# Editing a nanobody against an Escherichia fimbrial protein

The starting design was a 112-residue nanobody that lay against a helical surface of a fimbrial protein from Escherichia, touching it with all three CDR loops and part of its framework.

Target sequence: MLSKKNAIIPTTGISEYAFWCIIELCSVRSDKVIKALYEYMVLKHSRNVSCNNNGVSNGYFGCCLAKVEHVIRIVEELLSHHNGAAKKEDLAVIEK

Starting binder sequence: EVQLVESGGGLVQAGGSLRLSCVASGITISGRIMAWYRQPPGNERDWVATIARGLEQYADSVKGRFTVSRDNAKNTLYLQMNSLEPEDTATYYCWDARSGIWGQGTLVTVSS

Modelled complex:
């Protein structure tokens, strides 16, 4: 649940909870690249280390990271739109 | 309606083992991203382990001691906890990423 207005989901240093929610939304299915993304985004390892540790090419990782970043951008757009709609209808809402 | 029901918690001495179960209804758990979290007394809920198809990922504090698994036929998620330490004392929660639903939790107390 995001209660903060205009929160930006960072591409590095995100929580494990946020990471797994984002992966649920993404079309990324490779276990290896998901592990590399975890190391990069959650553990804040460098891209090269994350790819090398998991046997993932830098190019393929970049393609998958772009998909993740796209999902994050769309989620932020939806949150921004929802907050605007909530102000019109009500004081302020989510989720578990 | 999605429900997740945890069980298997209890009192155990340090060094002991427990297996937690999370029985799901209203969803089929096969292939889903599901996780275990725990909330130590007076603290925030912490991630423990995630299972996603063939991928398992663990918090550093539990690696090598805990194993997440699932039995698709029983629609049940498991957490095998070995070499338990007093710091593992917490209420353990099952979570399904797709639905966002949490279980009610099962208490694990590890005595020294």
């Amino acid at each position: 649940m995001l209660s903060k207005k205009n929160a930006i989901i960072p591409t590095t240093g995100i929580s494990e909870y946020a990471f797994w929610c984002i992966i649920e939304l993404c079309s990324v299915r490779s276990d290896k690249v998901i592990k590399a993304l975890y190391e990069y985004m959650v553990l804040k390892h460098s891209r090269n280390v994350s790819c090398n540790n998991n046997g993932v090419s830098n190019g393929y990782f970049g393609c998958c990271l772009a998909k993740v970043e796209h999902v994050i951008r769309i989620v932020e757009e939806l949150l921004s739109h929802h907050n605007g709609a909530a102000k019109k209808e009500d004081l302020a809402v989510i989720e578990k | 309606e999605v429900q997740l029901v945890e069980s298997g918690g209890g009192l155990v001495q340090a060094g002991g083992s427990l297996r937690l179960s999370c029985v799901a209804s209203g969803i089929t758990i096969s292939g889903r991203i599901m996780a275990w979290y725990r909330q130590p007394p007076g603290n925030e809920r912490d991630w423990v382990a995630t299972i996603a198809r063939g991928l398992e990922q663990y918090a550093d504090s539990v690696k090598g001691r805990f194993t997440v698994s699932r039995d698709n036929a029983k629609n049940t998620l498991y957490l095998q906890m070995n070499s338990l330490e007093p710091e593992d004392t917490a209420t353990y929660y099952c979570w399904d990423a797709r639905s966002g639903i949490w279980g009610q939790g099962t208490l694990v107390t590890v005595s020294s």

Residues are numbered sequentially along each chain, not by an antibody scheme. All structures and binding outcomes were computed rather than measured.

Target W20 sat at the centre of the site, surrounded by binder I33, T50, L55, Q57 and W95, and hydrogen bonded to T50. On one side, binder Y37, W95 and W102 rested against target Y17, while binder W47 met target E16 and Y38. In CDR3, A97 and R98 lay against target E24, with which R98 formed a salt bridge. Each mutant was made from the best design so far, called the incumbent.

## Q57N and R98Y

For binding to the target, Q57N with R98Y was predicted to be very harmful. Binder Q57 had touched target W20 and Y38, and asparagine has a shorter reach; tyrosine lacks the charge that paired binder R98 with target E24. The mutant could not be placed reliably, and the two effects could not be separated.

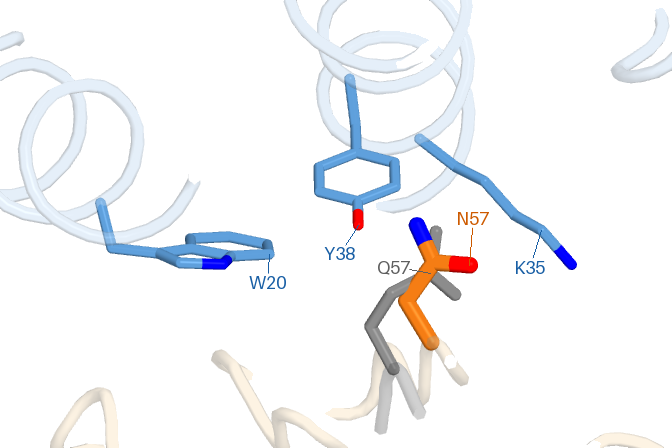
Q57N is shown with target W20, K35 and Y38, the old side chain in gray, the new in orange and target residues in blue. The close-ups each come from a single predicted structure, whose polar contacts are dashed; the text counts only contacts that most of the models share.

## I33L

In this binder, I33L boosted predicted binding. The CDR1 leucine kept the contacts with target W20 and I23 but left E24. Binder L55 gained a backbone hydrogen bond to target D31, while binder R98 kept its salt bridge but lost its packing. Moving the branch point away from the backbone may have suited this hydrophobic patch. The mutant became the incumbent.

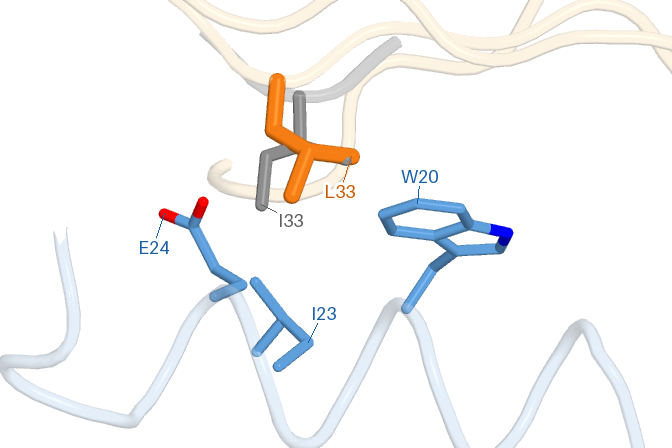
I33L is shown with target W20, I23 and E24.

## R98Y

On this prediction, R98Y would make binding much weaker. No dependable complex emerged once the arginine was gone. Because the edit came alone, it suggested that the salt bridge to target E24 helped anchor CDR3, although the bulky ring may also have fitted poorly.

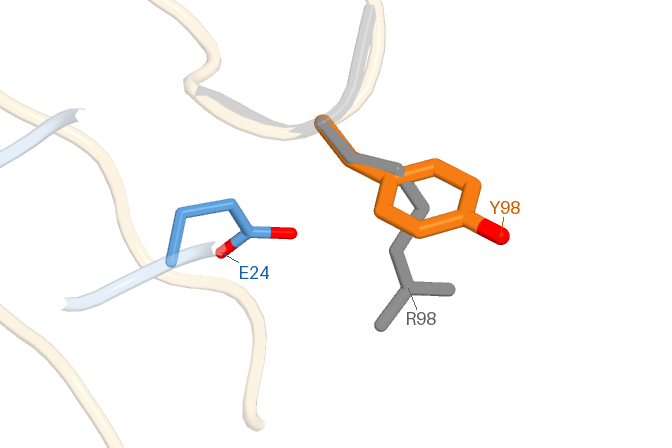
R98Y is laid onto the earlier design's pose beside target E24.

## E56K and A97V

Predicted binding to the target, given E56K and A97V, dropped steeply. Binder E56 had only grazed target K35, and binder A97 had rested on target E24. A lysine near another lysine could be repulsive, but with no trustworthy pose, neither edit could be singled out.

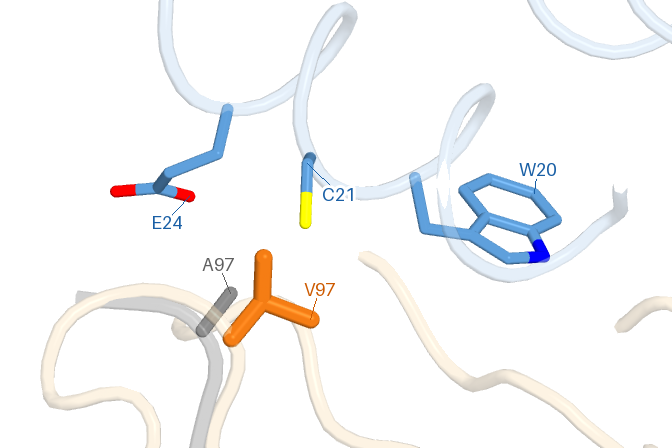
A97V is shown with target W20, C21 and E24.

## L33F and G54Y

With L33F and G54Y engineered into this binder, the target was expected to find it a far looser partner. Binder L33 had fitted against target W20 and I23, and binder G54 had skimmed target D31. Either aromatic ring may have needed more room than was available, though no reliable structure showed this.

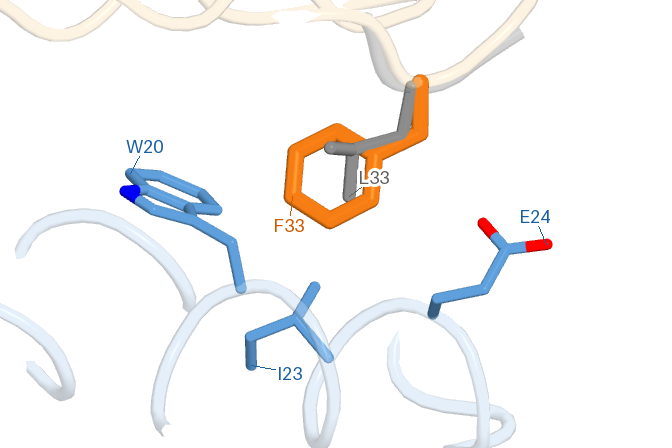
L33F is laid onto the earlier design's pose beside target W20, I23 and E24.

## G54S and E56G

Binding was modelled for G54S with E56G, which hurt it badly and left the pose uncertain. The original residues had only brushed target D31 and K35, respectively, so contacts did not explain the loss. Removing one glycine and adding another may have changed the preferred shape of CDR2.

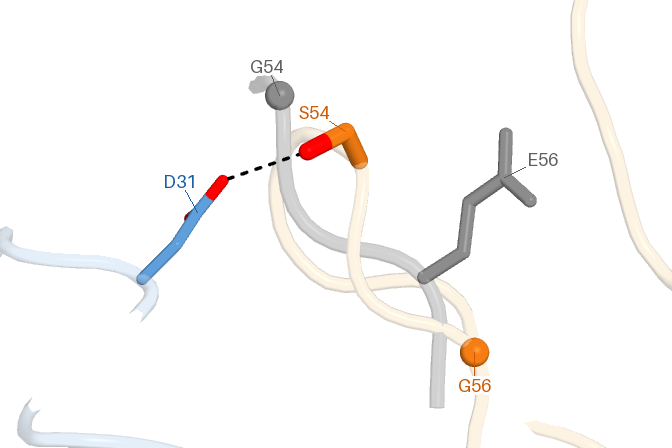
G54S and E56G are shown with target D31.

## L55I and A97S

For binding to the target, L55I with A97S was computed to be severely detrimental, and no convincing complex was found. Binder L55 had nestled among target W20, D31, I34 and K35, where a differently branched side chain might fit poorly. Serine also added a hydroxyl near target E24, so the cause remained ambiguous.

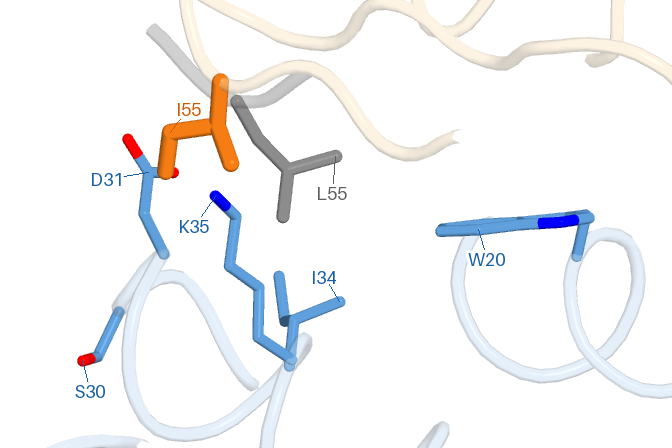
L55I is laid onto the earlier design's pose among target W20, D31, I34 and K35.

## Y58E and R98Y

In this binder, Y58E with R98Y greatly reduced predicted binding, leaving its placement unresolved. Binder Y58 had made only glancing contact with target Y38. R98Y, which removed the charge facing target E24, had already been damaging alone, and Y58E did not rescue it.

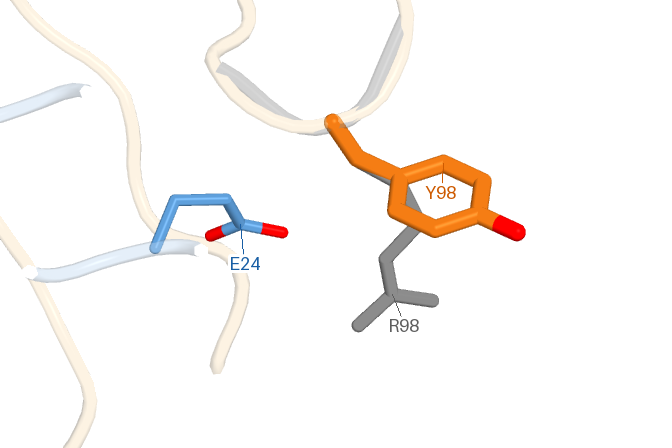
R98Y is overlaid on the earlier design's pose next to target E24.

## A52I

On this prediction, A52I would make binding far weaker. Binder A52 had scarcely reached target D31, and the mutant had no credible pose, so contacts offered little explanation. The larger side chain may have been hard to accommodate in this particular version of the binder.

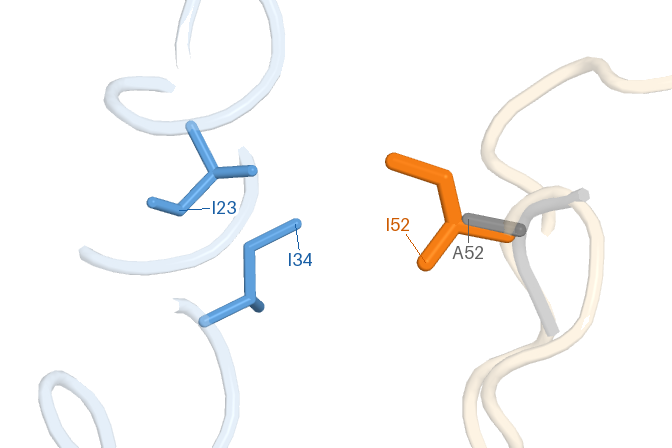
A52I is shown with target I23 and I34.

## L55H and A97E

Modelled binding, given L55H and A97E, fell sharply. Histidine put a polar ring where binder L55 had met target W20 and I34, and glutamate put an acid where binder A97 had met the acidic target E24. Both were plausible mismatches, but the complex was too uncertain to confirm either.

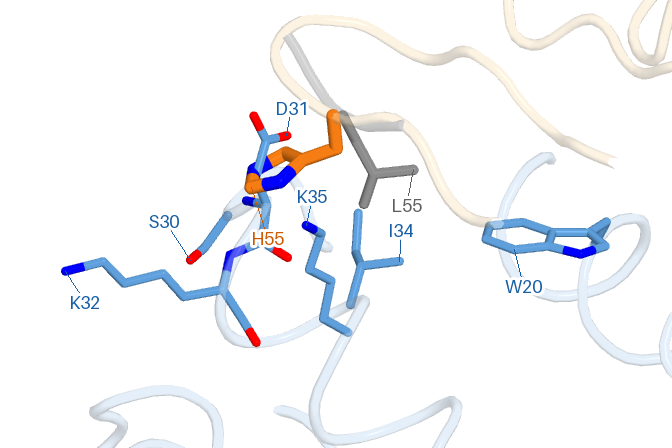
L55H is laid onto the earlier design's pose among target W20, D31, I34 and K35.

## G54Y and L55N

With G54Y and L55N built in, the binder was predicted to be a much looser partner, without a settled pose. Asparagine probably could not replace leucine's nonpolar contact with target W20 and I34. Tyrosine also added bulk near target D31 and removed glycine's backbone freedom.

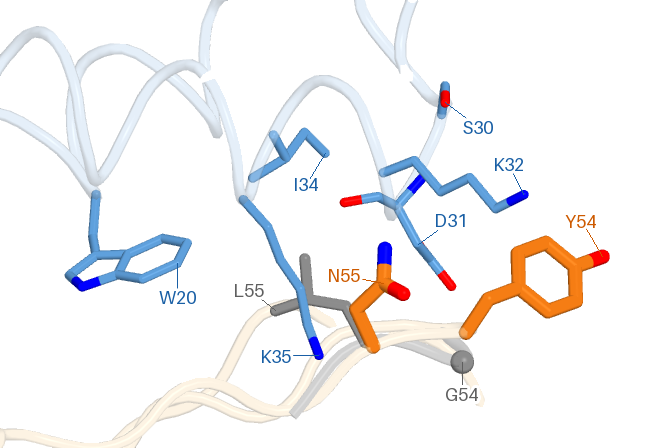
L55N and G54Y are laid onto the earlier design's pose near target W20, D31, I34 and K35.

## Q57M and A97V

Binding was computed for Q57M with A97V, which helped it. Binder M57 still lay against target W20 and Y38, and binder V97 against target E24. Methionine's flexible, nonpolar chain may have suited the aromatic rings better than an amide did, though neither edit was tested alone.

Elsewhere, binder Y37 gained a hydrogen bond to the backbone of target Y17, and binder R98 again leaned on target E24. Binder L55 lost its hydrogen bond, and binder W95 left target W20. Both edits joined I33L in the incumbent. Valine's acceptance here cast suspicion on E56K in the earlier pairing.

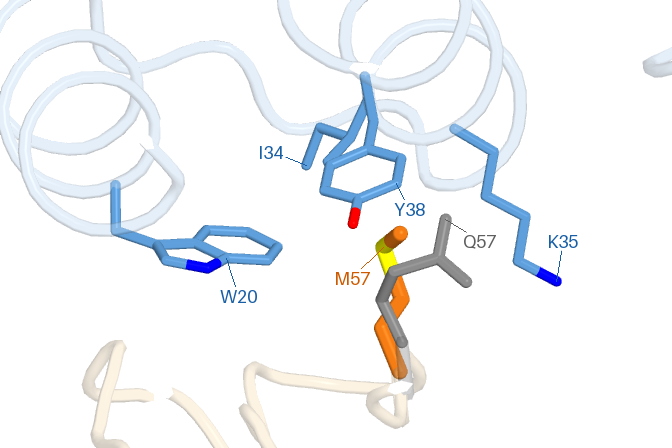
Q57M is shown with target W20, I34, K35 and Y38.

## I29V

For binding to the target, I29V was predicted to be essentially inconsequential. Neither side chain at this CDR1 position made lasting contact, which probably explained the tolerance. Binder M57 picked up a contact with target K35, but the edit was not kept.

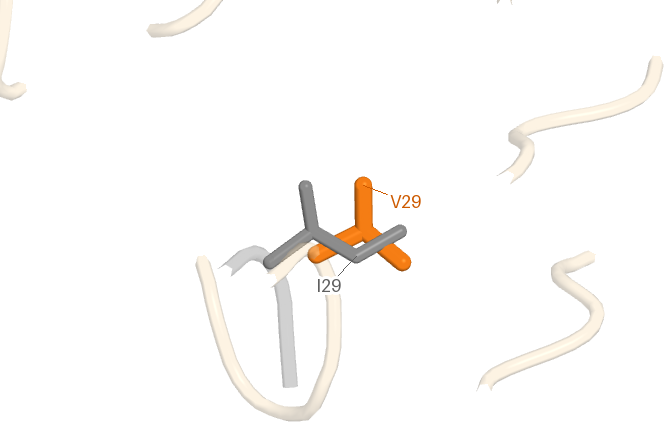
I29V is shown with no target residue close enough to be drawn.

## L33I and M57Q

In this binder, L33I with M57Q strongly reduced modelled binding. The restored residues kept the same target partners, W20 and I23 for I33, and W20 and Y38 for Q57. However, binder W47 lost contact with target W20 and Y38, and binder Y37 lost its hydrogen bond.

New contacts from binder A52 and V97 to target W20, and a backbone hydrogen bond from binder G54 to target D31, evidently did not compensate. This mutant was the starting design plus A97V, so valine alone could not account for the incumbent's advantage.

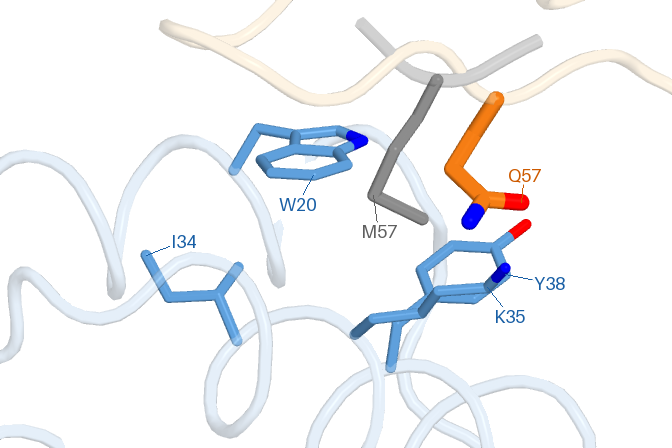
M57Q is shown with target W20, I34, K35 and Y38.

## T50G

On this prediction, T50G would make binding much weaker. Threonine had both pressed against target W20 and hydrogen bonded to it, whereas glycine hardly reached it. Binder L55 also lost that tryptophan. Binder A52 and V97 gained contact with it, and binder L33 with target E24, but these additions apparently could not replace the lost interactions.

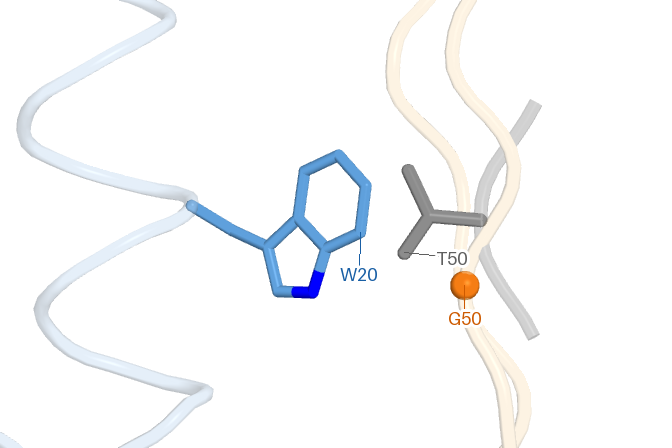
T50G is shown with target W20.

## R53D and W95F

Predicted binding to the target, given R53D and W95F, rose. Binder R53 had held a positive charge near target R29. Aspartate made no persistent contact, so any benefit from it may have come from relieving repulsion. The smaller ring of binder F95 stayed on target Y17 but no longer reached target C21.

Binder L33 gained contact with target E24 and binder M57 with target K35, while binder Y37 lost its hydrogen bond. The improvement could not be assigned to either edit, and both were carried into the incumbent.

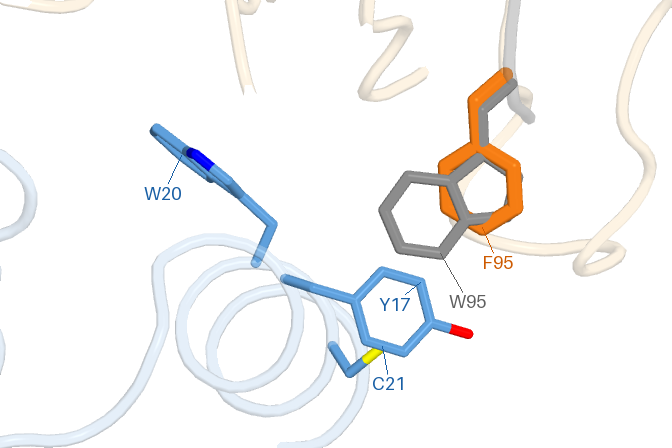
W95F is shown with target Y17, W20 and C21.

## M57E

With M57E engineered into this binder, the target was expected to find it a far looser partner. Methionine had lain across target W20, K35 and Y38, and the mutant had no reliable placement. The cost of burying a carboxylate beside aromatic rings probably outweighed any attraction to the lysine.

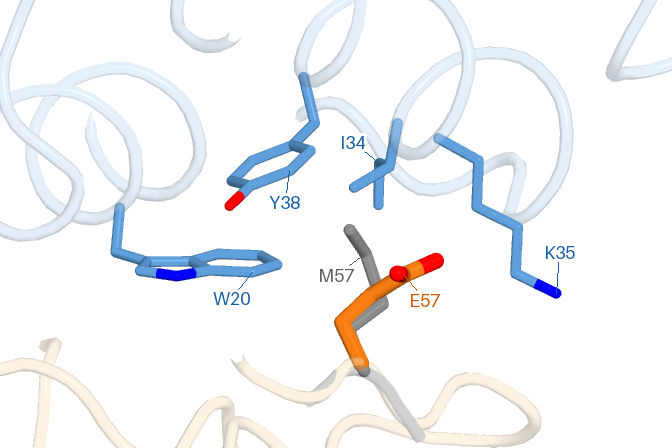
M57E is laid onto the earlier design's pose among target W20, I34, K35 and Y38.

## A52I in the current incumbent

Binding was modelled again for A52I, which neither helped nor hurt it appreciably. Alanine had made no stable contact here; isoleucine reached target W20 while binder L55 lost it, perhaps an even exchange. Binder V97 also gained target C21, and binder R98 approached the like charge of target R29. The edit was not kept, but the contrast with its earlier result showed how much the surrounding sequence could matter.

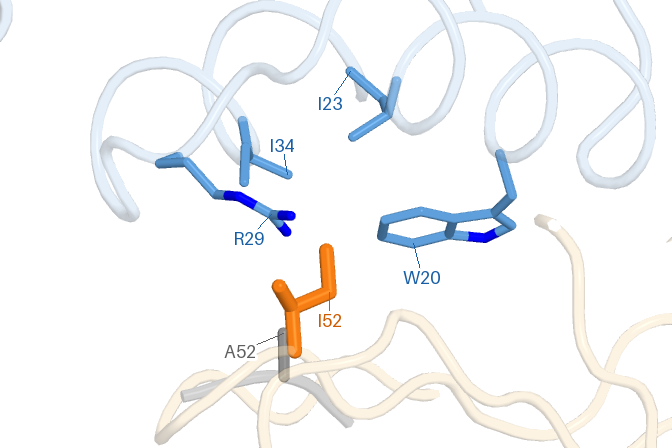
A52I is shown with target W20, I23, R29 and I34.

## T50H and V97K

For binding to the target, T50H with V97K was predicted to be highly damaging, and no well-defined complex resulted. Histidine replaced the compact hydrogen-bonding partner of target W20, and lysine replaced a valine lying against target W20 and E24. Either larger side chain may have crowded the tryptophan, despite the nearby acid available to lysine.

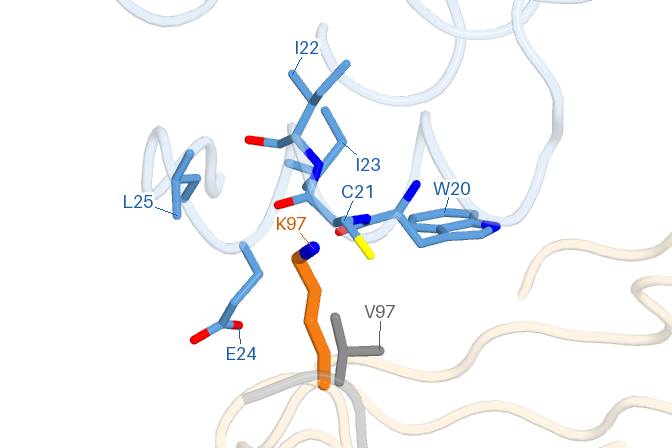
V97K is laid onto the earlier design's pose near target W20, C21 and E24.

## The design with I33L, R53D, Q57M, W95F and A97V

The best design overall carried these five edits. Its interface was modelled with confidence, and its predicted binding was far better than that of the starting design.

Final binder sequence: EVQLVESGGGLVQAGGSLRLSCVASGITISGRLMAWYRQPPGNERDWVATIADGLEMYADSVKGRFTVSRDNAKNTLYLQMNSLEPEDTATYYCFDVRSGIWGQGTLVTVSS

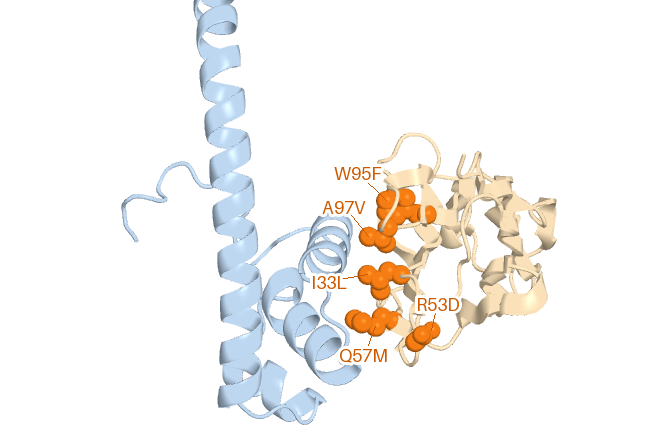
The whole final complex is shown with the target in pale blue, the binder in pale orange and side chains that differ from the start as orange spheres.

The predictions favored a binder that surrounded target W20 with closely fitting, mostly nonpolar side chains: leucine at 33 and 55, methionine at 57 and valine at 97, with a small threonine at 50 supplying a hydrogen bond. Aromatic residues extended this surface, with binder Y37, F95 and W102 on target Y17, and binder W47 across target E16, W20 and Y38. Among charged positions, they favored arginine at binder 98 opposite target E24 and, less certainly, removal of the positive charge at binder 53 near target R29.

Single edits argued against glycine at binder position 50, glutamate at 57 and tyrosine at 98, while isoleucine at 52 was neutral at best. Paired edits counselled more tentatively against replacing binder G54, L55 or E56, placing a ring at 33 or 50, or putting a charge at 97.